# Nanobody design against an EthD domain-containing protein

The target is an EthD domain-containing protein from Paraburkholderia sacchari.

Target sequence: MFTAVILMKRKDGTTREEFLDYYRDRHGPLMVTLMKDKGLVSYEHFPLNLDAYPGLHLSPEAKEWDAVSIYTYESQQKCEECWSIPEVIVDSQNFMNQTTMITIPVDRRMVFP

Starting nanobody, numbered sequentially rather than by an antibody scheme: QVQLVESGGGLVQPRGSLRLSCAASGFEVGLFLMSWYRQAPGKEREMVSTIEAIDGSTNYSDSVKGRFTISRDNAKNTVYLHMNSLKPEDTAVYYCNAEMWMFSPWGQGTQVTVSS

A model of the two together, with the target as the first chain:
Amino acid sequence: MFTAVILMKRKDGTTREEFLDYYRDRHGPLMVTLMKDKGLVSYEHFPLNLDAYPGLHLSPEAKEWDAVSIYTYESQQKCEECWSIPEVIVDSQNFMNQTTMITIPVDRRMVFP
Amino acid sequence: QVQLVESGGGLVQPRGSLRLSCAASGFEVGLFLMSWYRQAPGKEREMVSTIEAIDGSTNYSDSVKGRFTISRDNAKNTVYLHMNSLKPEDTAVYYCNAEMWMFSPWGQGTQVTVSS
Repeated sequence: MFTAVILMKRKDGTTREEFLDYYRDRHGPLMVTLMKDKGLVSYEHFPLNLDAYPGLHLSPEAKEWDAVSIYTYESQQKCEECWSIPEVIVDSQNFMNQTTMITIPVDRRMVFP
Repeated sequence: QVQLVESGGGLVQPRGSLRLSCAASGFEVGLFLMSWYRQAPGKEREMVSTIEAIDGSTNYSDSVKGRFTISRDNAKNTVYLHMNSLKPEDTAVYYCNAEMWMFSPWGQGTQVTVSS
């Protein structure tokens, strides 16, 4: 199993609503279509919701970001192959800023449901 | 499977020319930042030239400006480094690199030797 985290910012000149709608309705389904038979095990969206919860003390750095994705693949090689698919790169450019995104390999641990 | 294979290195006289090739498989070179690096014995690997994804904007280190040209042939899925006016200090192993999100594959390198 190989798990990667992506922190992303919306494409310049787009609203957060435009970003989140494209992410949910266009990008997410396309990624599943492209990757489900190429070693994708799970794919999760975590849109940031920084303004919805009154009384939170948030670090200033959190406000720079719009969403987190978590991908799990059967292997690192499968992740590399999937992320090399041209449609993955091209569609990501339609709604997110690829130059500022952060990609992080992680060890997935289920400590509690 | 993602792979980069460099070729075209060899022994050359000063002021000579070489063309290096970086053949890619498993991805399209035009969609990623492609770079040439070099490493001389006992030195750290250094950037030589880059070519940007899509628009193909190029950049060069000061040591090679005006002498080296990076180019890309998307139909052959290959990146080139045209090296002119070669100097003994250009002697190094030359590596091709792609920046593919968290993955940054390297080729095995090709030796360029400029006789002194």

All structures and binding outcomes here come from computed models of the complex, not from measurement.

1. Phe27Tyr/Trp101Gln is predicted to impair binding relative to the starting design. Binder Trp101, in CDR3, lies against target Trp83, Val88, Ile89, Ser92, Gln98 and Met101 and hydrogen-bonds to Gln98, while CDR1 Phe27 only grazes target Ser84. The candidate has no reliable pose, but glutamine plausibly covers this largely hydrophobic patch poorly.

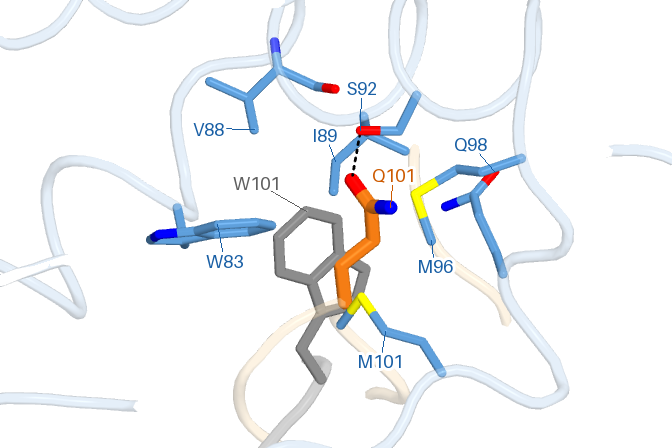
Trp101Gln near target Trp83, Ile89 and Gln98, with the old side chain gray, the new one orange and target residues blue. Only one of the repeated predictions is pictured each time, with dashes for its possible hydrogen bonds; the discussion ignores those that don't recur across predictions.

2. Trp101Pro/Phe103Leu is predicted to be harmless, with no gain, and is not kept. Proline retains target Trp83, Ile89 and Met101 and adds a backbone hydrogen bond to target Thr103. In CDR3, Leu103 touches only Glu80 of the target, where phenylalanine also reached Cys79 and Trp83. Binder Met102 shifts onto target Ile6 and Cys79, so new contacts may offset the lost ones.

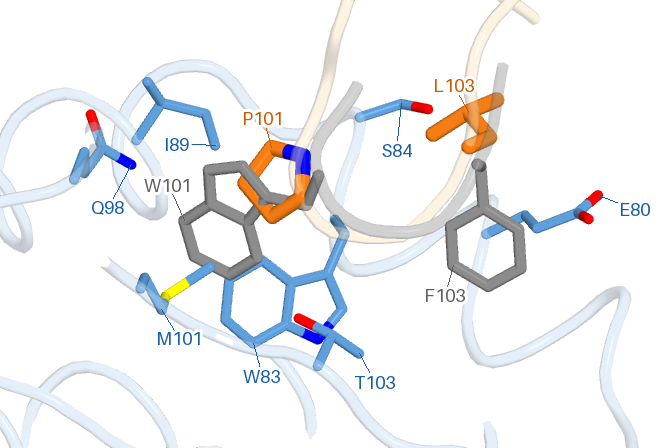
Trp101Pro/Phe103Leu with target Glu80, Trp83, Ile89 and Thr103.

3. Met100Thr/Trp101Met ranks about level with the starting design, which remains the working design. The pair replaces the CDR3 methionine resting on target Ser84 and exchanges the tryptophan for a flexible hydrophobic chain. The modelled placement is too uncertain to explain the tie.

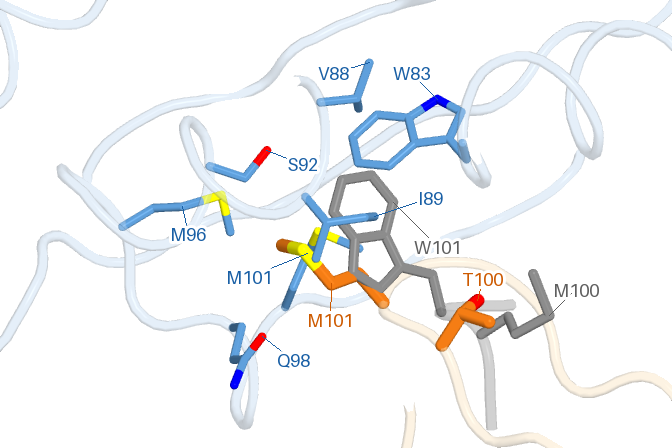
Met100Thr/Trp101Met with target Trp83, Ile89 and Met101.

4. Leu31Trp/Phe103Trp is disfavored by the calculation. CDR1 Leu31 sits on target Pro86, and binder Phe103 fits against the target helix at Cys79, Glu80 and Trp83. No dependable pose emerges with the larger rings, and either could be too bulky.

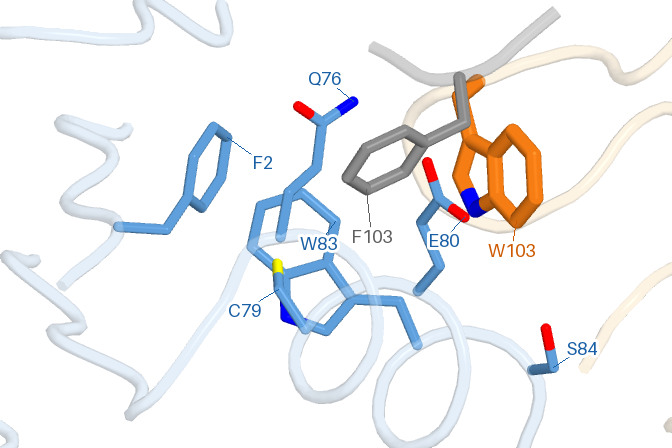
Phe103Trp with target Cys79, Glu80 and Trp83.

5. Phe32Tyr/Leu33Tyr/Trp101Leu ranks lower. In CDR1, Phe32 contacts target Ile89 and Leu33 has no stable partner. The candidate puts a hydroxyl near that hydrophobic contact and shrinks the main CDR3 side chain, but its pose is unresolved and the cost cannot be assigned.

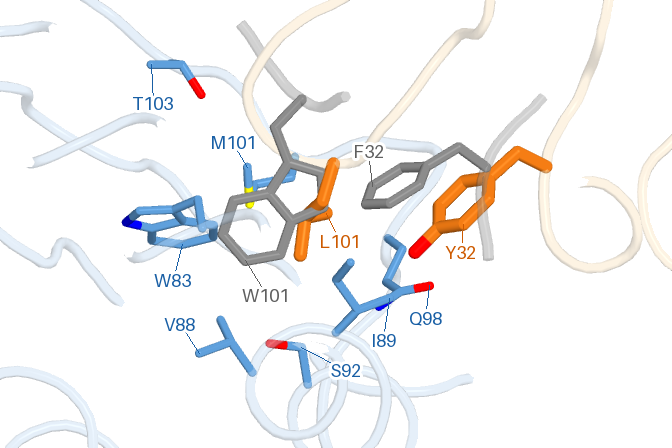
Phe32Tyr and Trp101Leu with target Trp83, Ile89 and Gln98.

6. Phe27Tyr/Phe103Gly is computed to be unfavorable. Glycine removes the side chain that covered target Cys79, Glu80 and Trp83, and may loosen CDR3. That seems a likelier cause than the change at peripheral binder position 27, though there is no trustworthy pose to check.

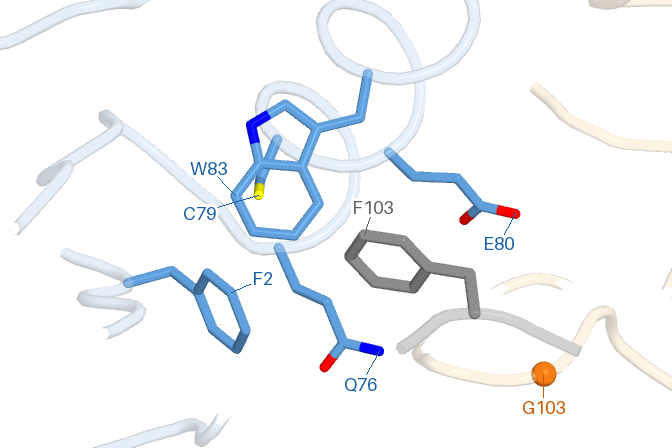
Phe103Gly laid onto the earlier pose, with target Cys79, Glu80 and Trp83.

7. Trp101Met/Met102Tyr is predicted to be harmful. Binder Met102 reaches target Phe2, Trp83, Thr103, Ile104 and Pro105, and its backbone hydrogen-bonds to that threonine. The candidate cannot be placed with confidence. Since Trp101Met was tolerated in candidate 3, suspicion falls on tyrosine, whose rigid ring may not fit where methionine can bend.

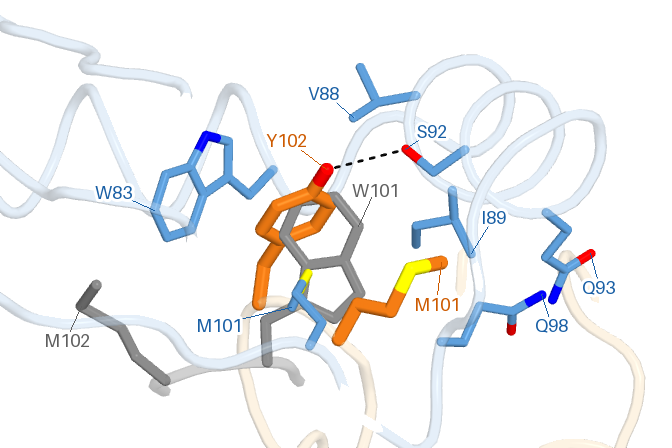
Trp101Met/Met102Tyr with target Trp83, Ile89 and Met101.

8. The calculation disfavors Phe27Gly/Leu31Lys. Lysine brings a charge to the position that lay on nonpolar target Pro86, and glycine removes a ring that may support CDR1. Either could matter, as the models settle on no clear pose.

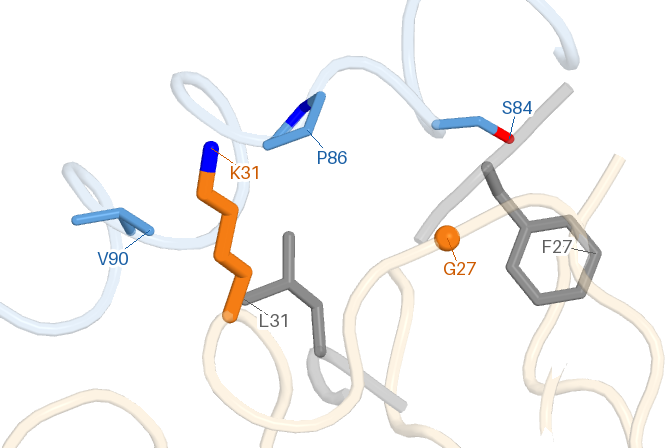
Phe27Gly/Leu31Lys with target Ser84, Pro86 and Val90.

9. Leu31Gln/Leu33Tyr is predicted to improve binding and becomes the working design. The nanobody shifts, and its residue 31 leaves target Pro86 for Gln98, forming backbone and side-chain hydrogen bonds there. Tyr33 makes no consistent contact. Binder Gln1 and Val2 settle on target Ser84, Val2 with a backbone hydrogen bond, while the Val2, Glu28 and Met100 contacts with target Glu80, Pro86 and Ser84, respectively, disappear. The new hydrogen bonds may explain the gain, but neither mutation is tested alone.

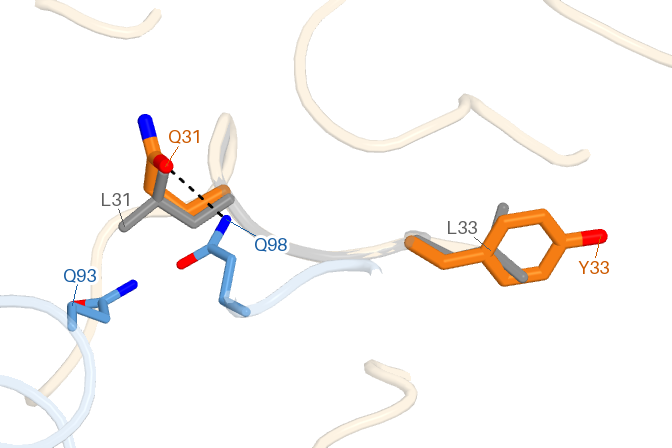
Leu31Gln/Leu33Tyr with target Gln93 and Gln98, the old binder laid onto the new pose.

10. Gln31Leu/Glu99Asp ranks far lower than the new working design and has no reliable pose. Leucine cannot make glutamine's side-chain hydrogen bond to target Gln98, which may matter in this arrangement. Binder Glu99, in CDR3, has no steady contact to lose.

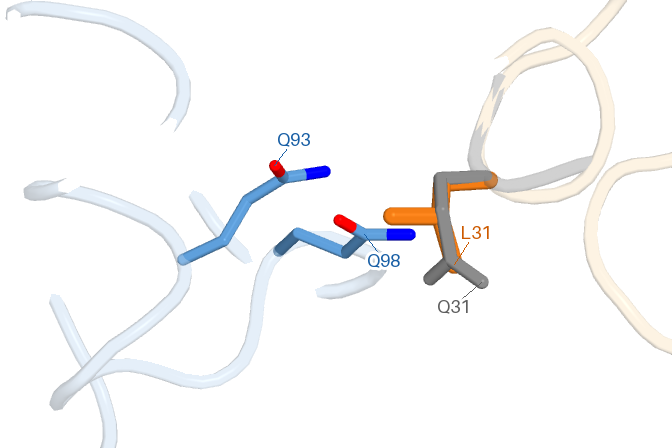
Gln31Leu laid onto the earlier pose, with target Gln93 and Gln98.

11. Gln31Tyr/Trp101Asn is strongly disfavored by the calculation. Both mutated residues had hydrogen-bonded to target Gln98, and the tryptophan also covered target Trp83, Ile89, Ser92, Gln93 and Met101. The pose is uncertain, but short, polar asparagine probably suits that patch no better than glutamine did.

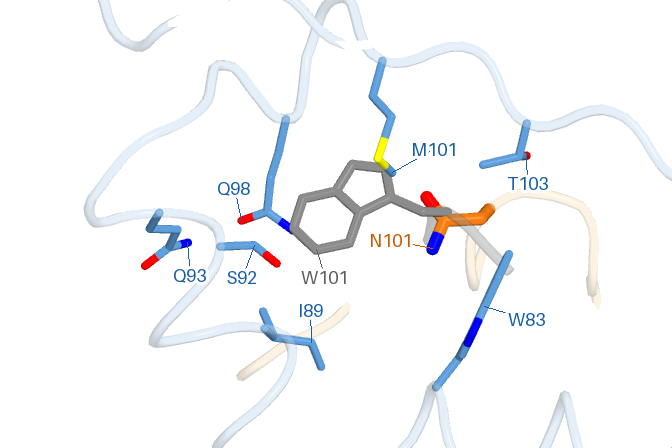
Trp101Asn with target Trp83, Ile89, Gln98 and Met101.

12. Glu99Asp/Trp101Met is computed to be favorable, and both mutations are carried forward. Methionine gives up the tryptophan residue's hydrogen bonds but keeps target Trp83, Ile89, Ser92, Gln98 and Met101, and adds Met96. Binder Asp99 makes no lasting contact. The pose moves again: the nanobody's N-terminus leaves target Ser84, its Gln31 meets Pro86, and its Phe32 gains Ser84 and Pro86. Trp101Met brought no gain in candidates 3 and 7, so any benefit seems to depend on the surrounding residues.

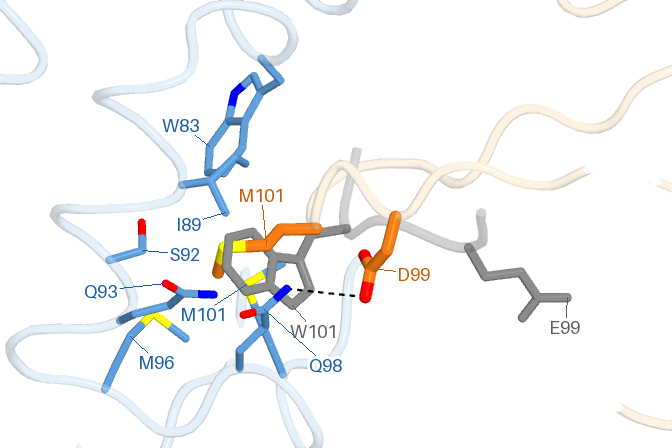
Glu99Asp/Trp101Met with target Trp83, Ile89, Met96 and Met101.

13. Phe27Trp/Phe32His/Phe103Trp is predicted to impair binding. Histidine keeps target Ile89 but loses Ser84 and Pro86. Binder Trp103 hydrogen-bonds to the backbone of target Glu80 but no longer lies on Trp83. Binder Trp27 finds no stable partner, and Met100 loses its contact with target Ser84. The added hydrogen bond apparently cannot make up for the reduced packing.

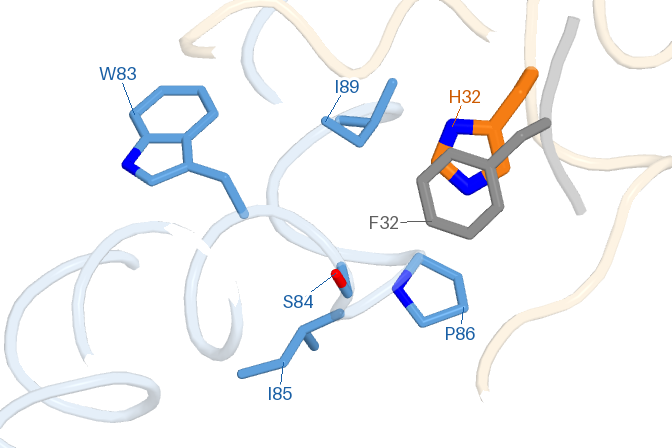
Phe32His with target Ser84, Pro86 and Ile89.

14. Phe27Arg/Asp99Trp is computed to be very unfavorable. Neither original residue engages the target much, so lost contacts do not explain the result, and the candidate has no dependable pose. The new charge and bulk may disturb the nanobody's own loops.

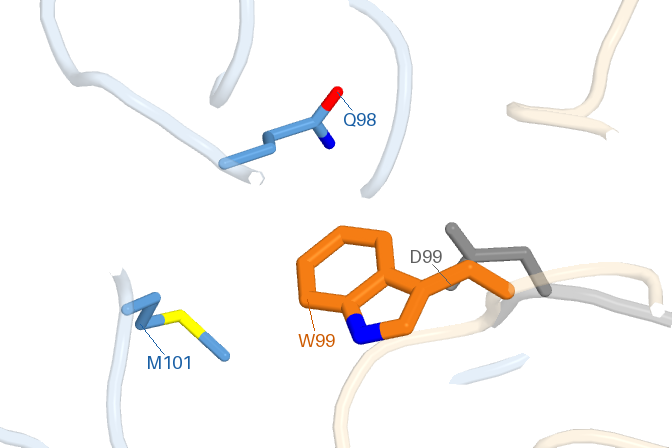
Asp99Trp with target Gln98 and Met101.

15. Phe27Gly/Asp99Tyr ranks much lower. Unlike aspartate, binder Tyr99 reaches the target, touching Ile89 and hydrogen-bonding to the Gln98 backbone. Binder Phe32 loses target Pro86, and Gly27 has no regular contact. These changes hardly account for so large a drop, which may instead reflect a loss of loop support from Phe27.

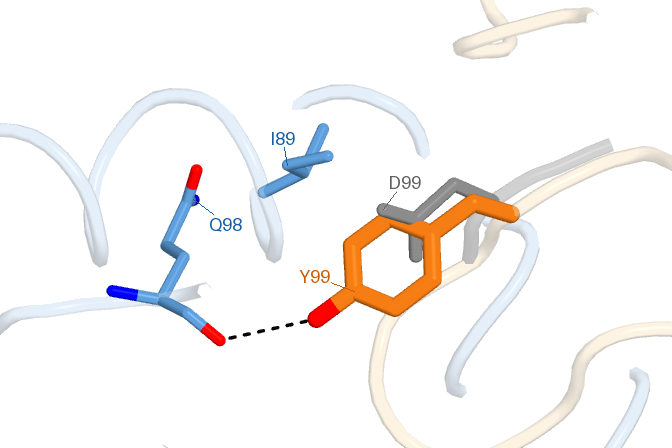
Asp99Tyr with target Ile89 and Gln98.

16. Gln31Leu/Met101Asn is predicted to be very harmful, and the models give no clear pose. Binder Gln31 had rested on target Pro86, while binder Met101 filled the patch around target Trp83, Ile89, Met96 and Met101. As in candidate 11, asparagine is probably too polar for that site.

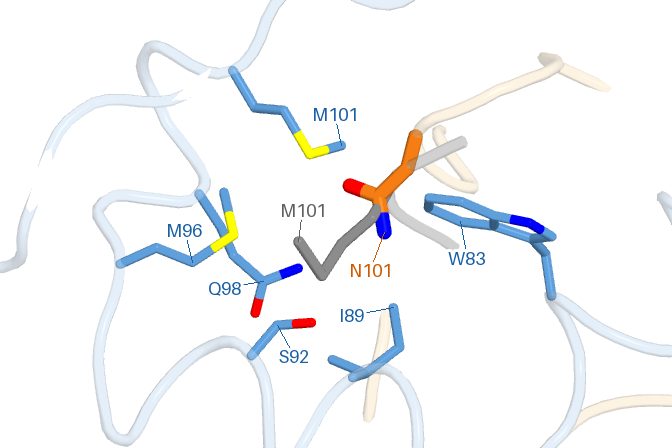
Binder Met101Asn with target Trp83, Ile89, Met96 and Met101.

17. The calculation strongly disfavors Gly26Leu/Met100Ile. CDR1 Gly26 only brushes target Ser84, and binder Met100 lies against it. Replacing glycine restricts the backbone, and branched isoleucine is less adaptable than methionine, so loop shape may suffer. With the pose unresolved, this is conjecture.

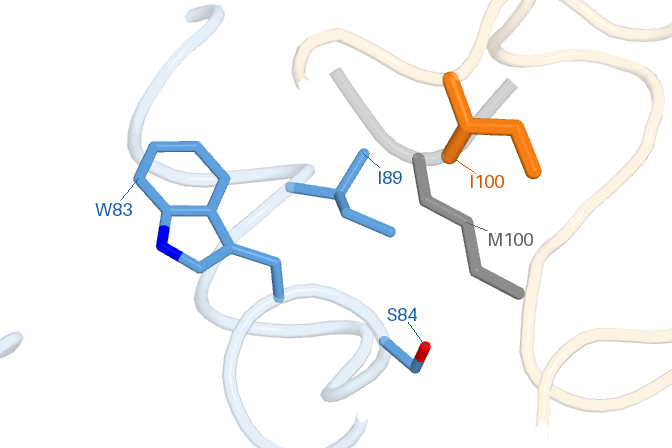
Met100Ile with target Trp83, Ser84 and Ile89.

18. Gly30Arg/Gln31Leu/Phe32His is predicted to improve binding greatly and becomes the working design. Binder Leu31 keeps target Pro86, extends to Val90 and forms a backbone hydrogen bond to Gln93. His32 again retains only target Ile89, and Arg30 in CDR1 has no steady contact. Binder Tyr33 now rests on target Gln98 and Thr99, and the backbone of binder Met101 bonds to target Thr103. Gln31Leu and Phe32His both appeared in lower-ranking candidates, so the gain is best read as the combination seating both loops better.

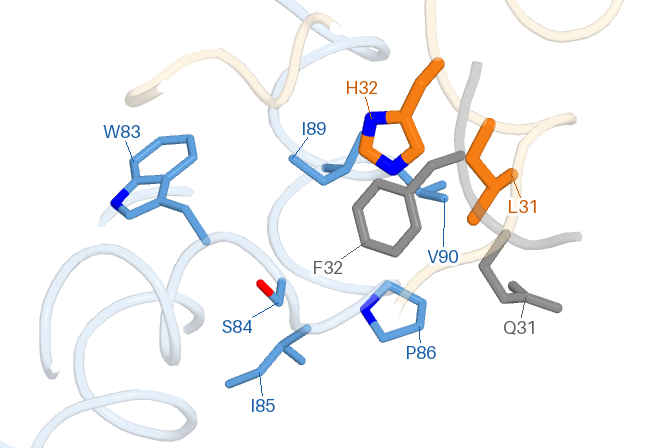
Gln31Leu and Phe32His with target Pro86, Ile89 and Val90.

19. Leu31Lys/Phe103Lys ranks far lower, leaving the working design unchanged. Lysines replace the leucine on target Pro86 and Val90 and the phenylalanine on target Glu80 and Trp83. No reliable pose results. Although Glu80 offers an opposite charge, both sites seem to prefer uncharged side chains.

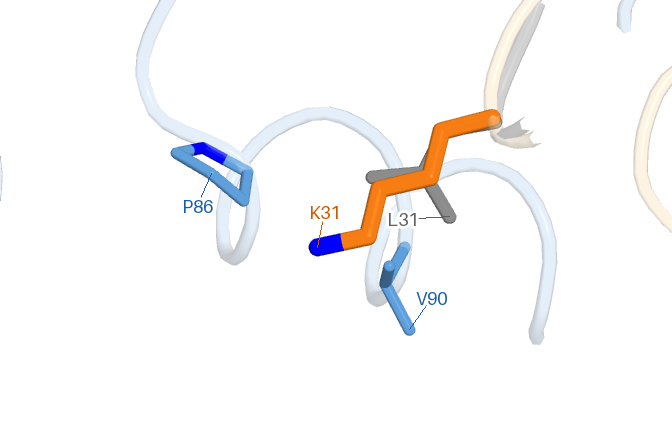
Leu31Lys laid onto the earlier pose, with target Pro86 and Val90.

Candidate 18 is the best design overall. It ranks far above the start, and its predicted interface is moderately confident. It carries Gly30Arg/Phe32His/Leu33Tyr/Glu99Asp/Trp101Met, with position 31 back at leucine.

Final sequence: QVQLVESGGGLVQPRGSLRLSCAASGFEVRLHYMSWYRQAPGKEREMVSTIEAIDGSTNYSDSVKGRFTISRDNAKNTVYLHMNSLKPEDTAVYYCNADMMMFSPWGQGTQVTVSS

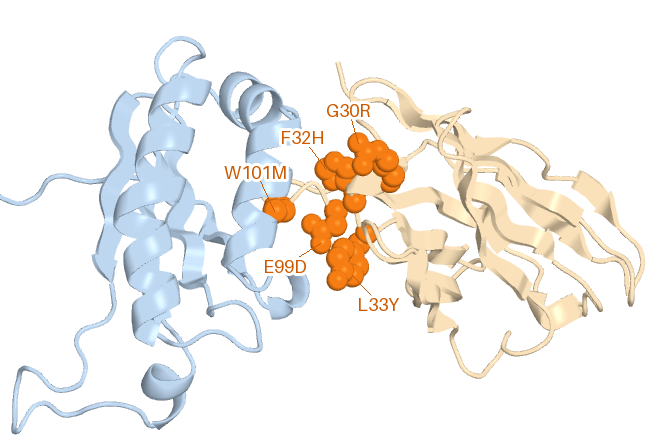
The whole final complex, target pale blue and binder pale orange, with side chains that differ from the start as orange spheres.

The predictions favor a hydrophobic CDR3 gathered around target Trp83. Binder position 101 is central: methionine or tryptophan covers target Trp83, Ile89, Gln98 and Met101, while its backbone can bond to target Thr103. Flexible methionine suits binder position 102, against target Ile6, Cys79 and Trp83, and position 100, against Ser84. Phenylalanine suits binder position 103 on target Glu80 and Trp83, although leucine was tolerated in one pairing.

In CDR1, the predictions favor Leu31 on target Pro86 and Val90, His32 on Ile89, and Tyr33 on Gln98 and Thr99, best kept together with Arg30. Glutamine at binder position 31 is an alternative seen in other poses.

The calculations argue against polar amides at binder position 101, lysine or large aromatics at 31, glycine, lysine or tryptophan at 103, and aromatics at 99. Every candidate that replaces binder Phe27 also ranks lower, despite its slight contact. All these mutations were tested in combination, so each preference is an inference to recheck when neighboring residues change.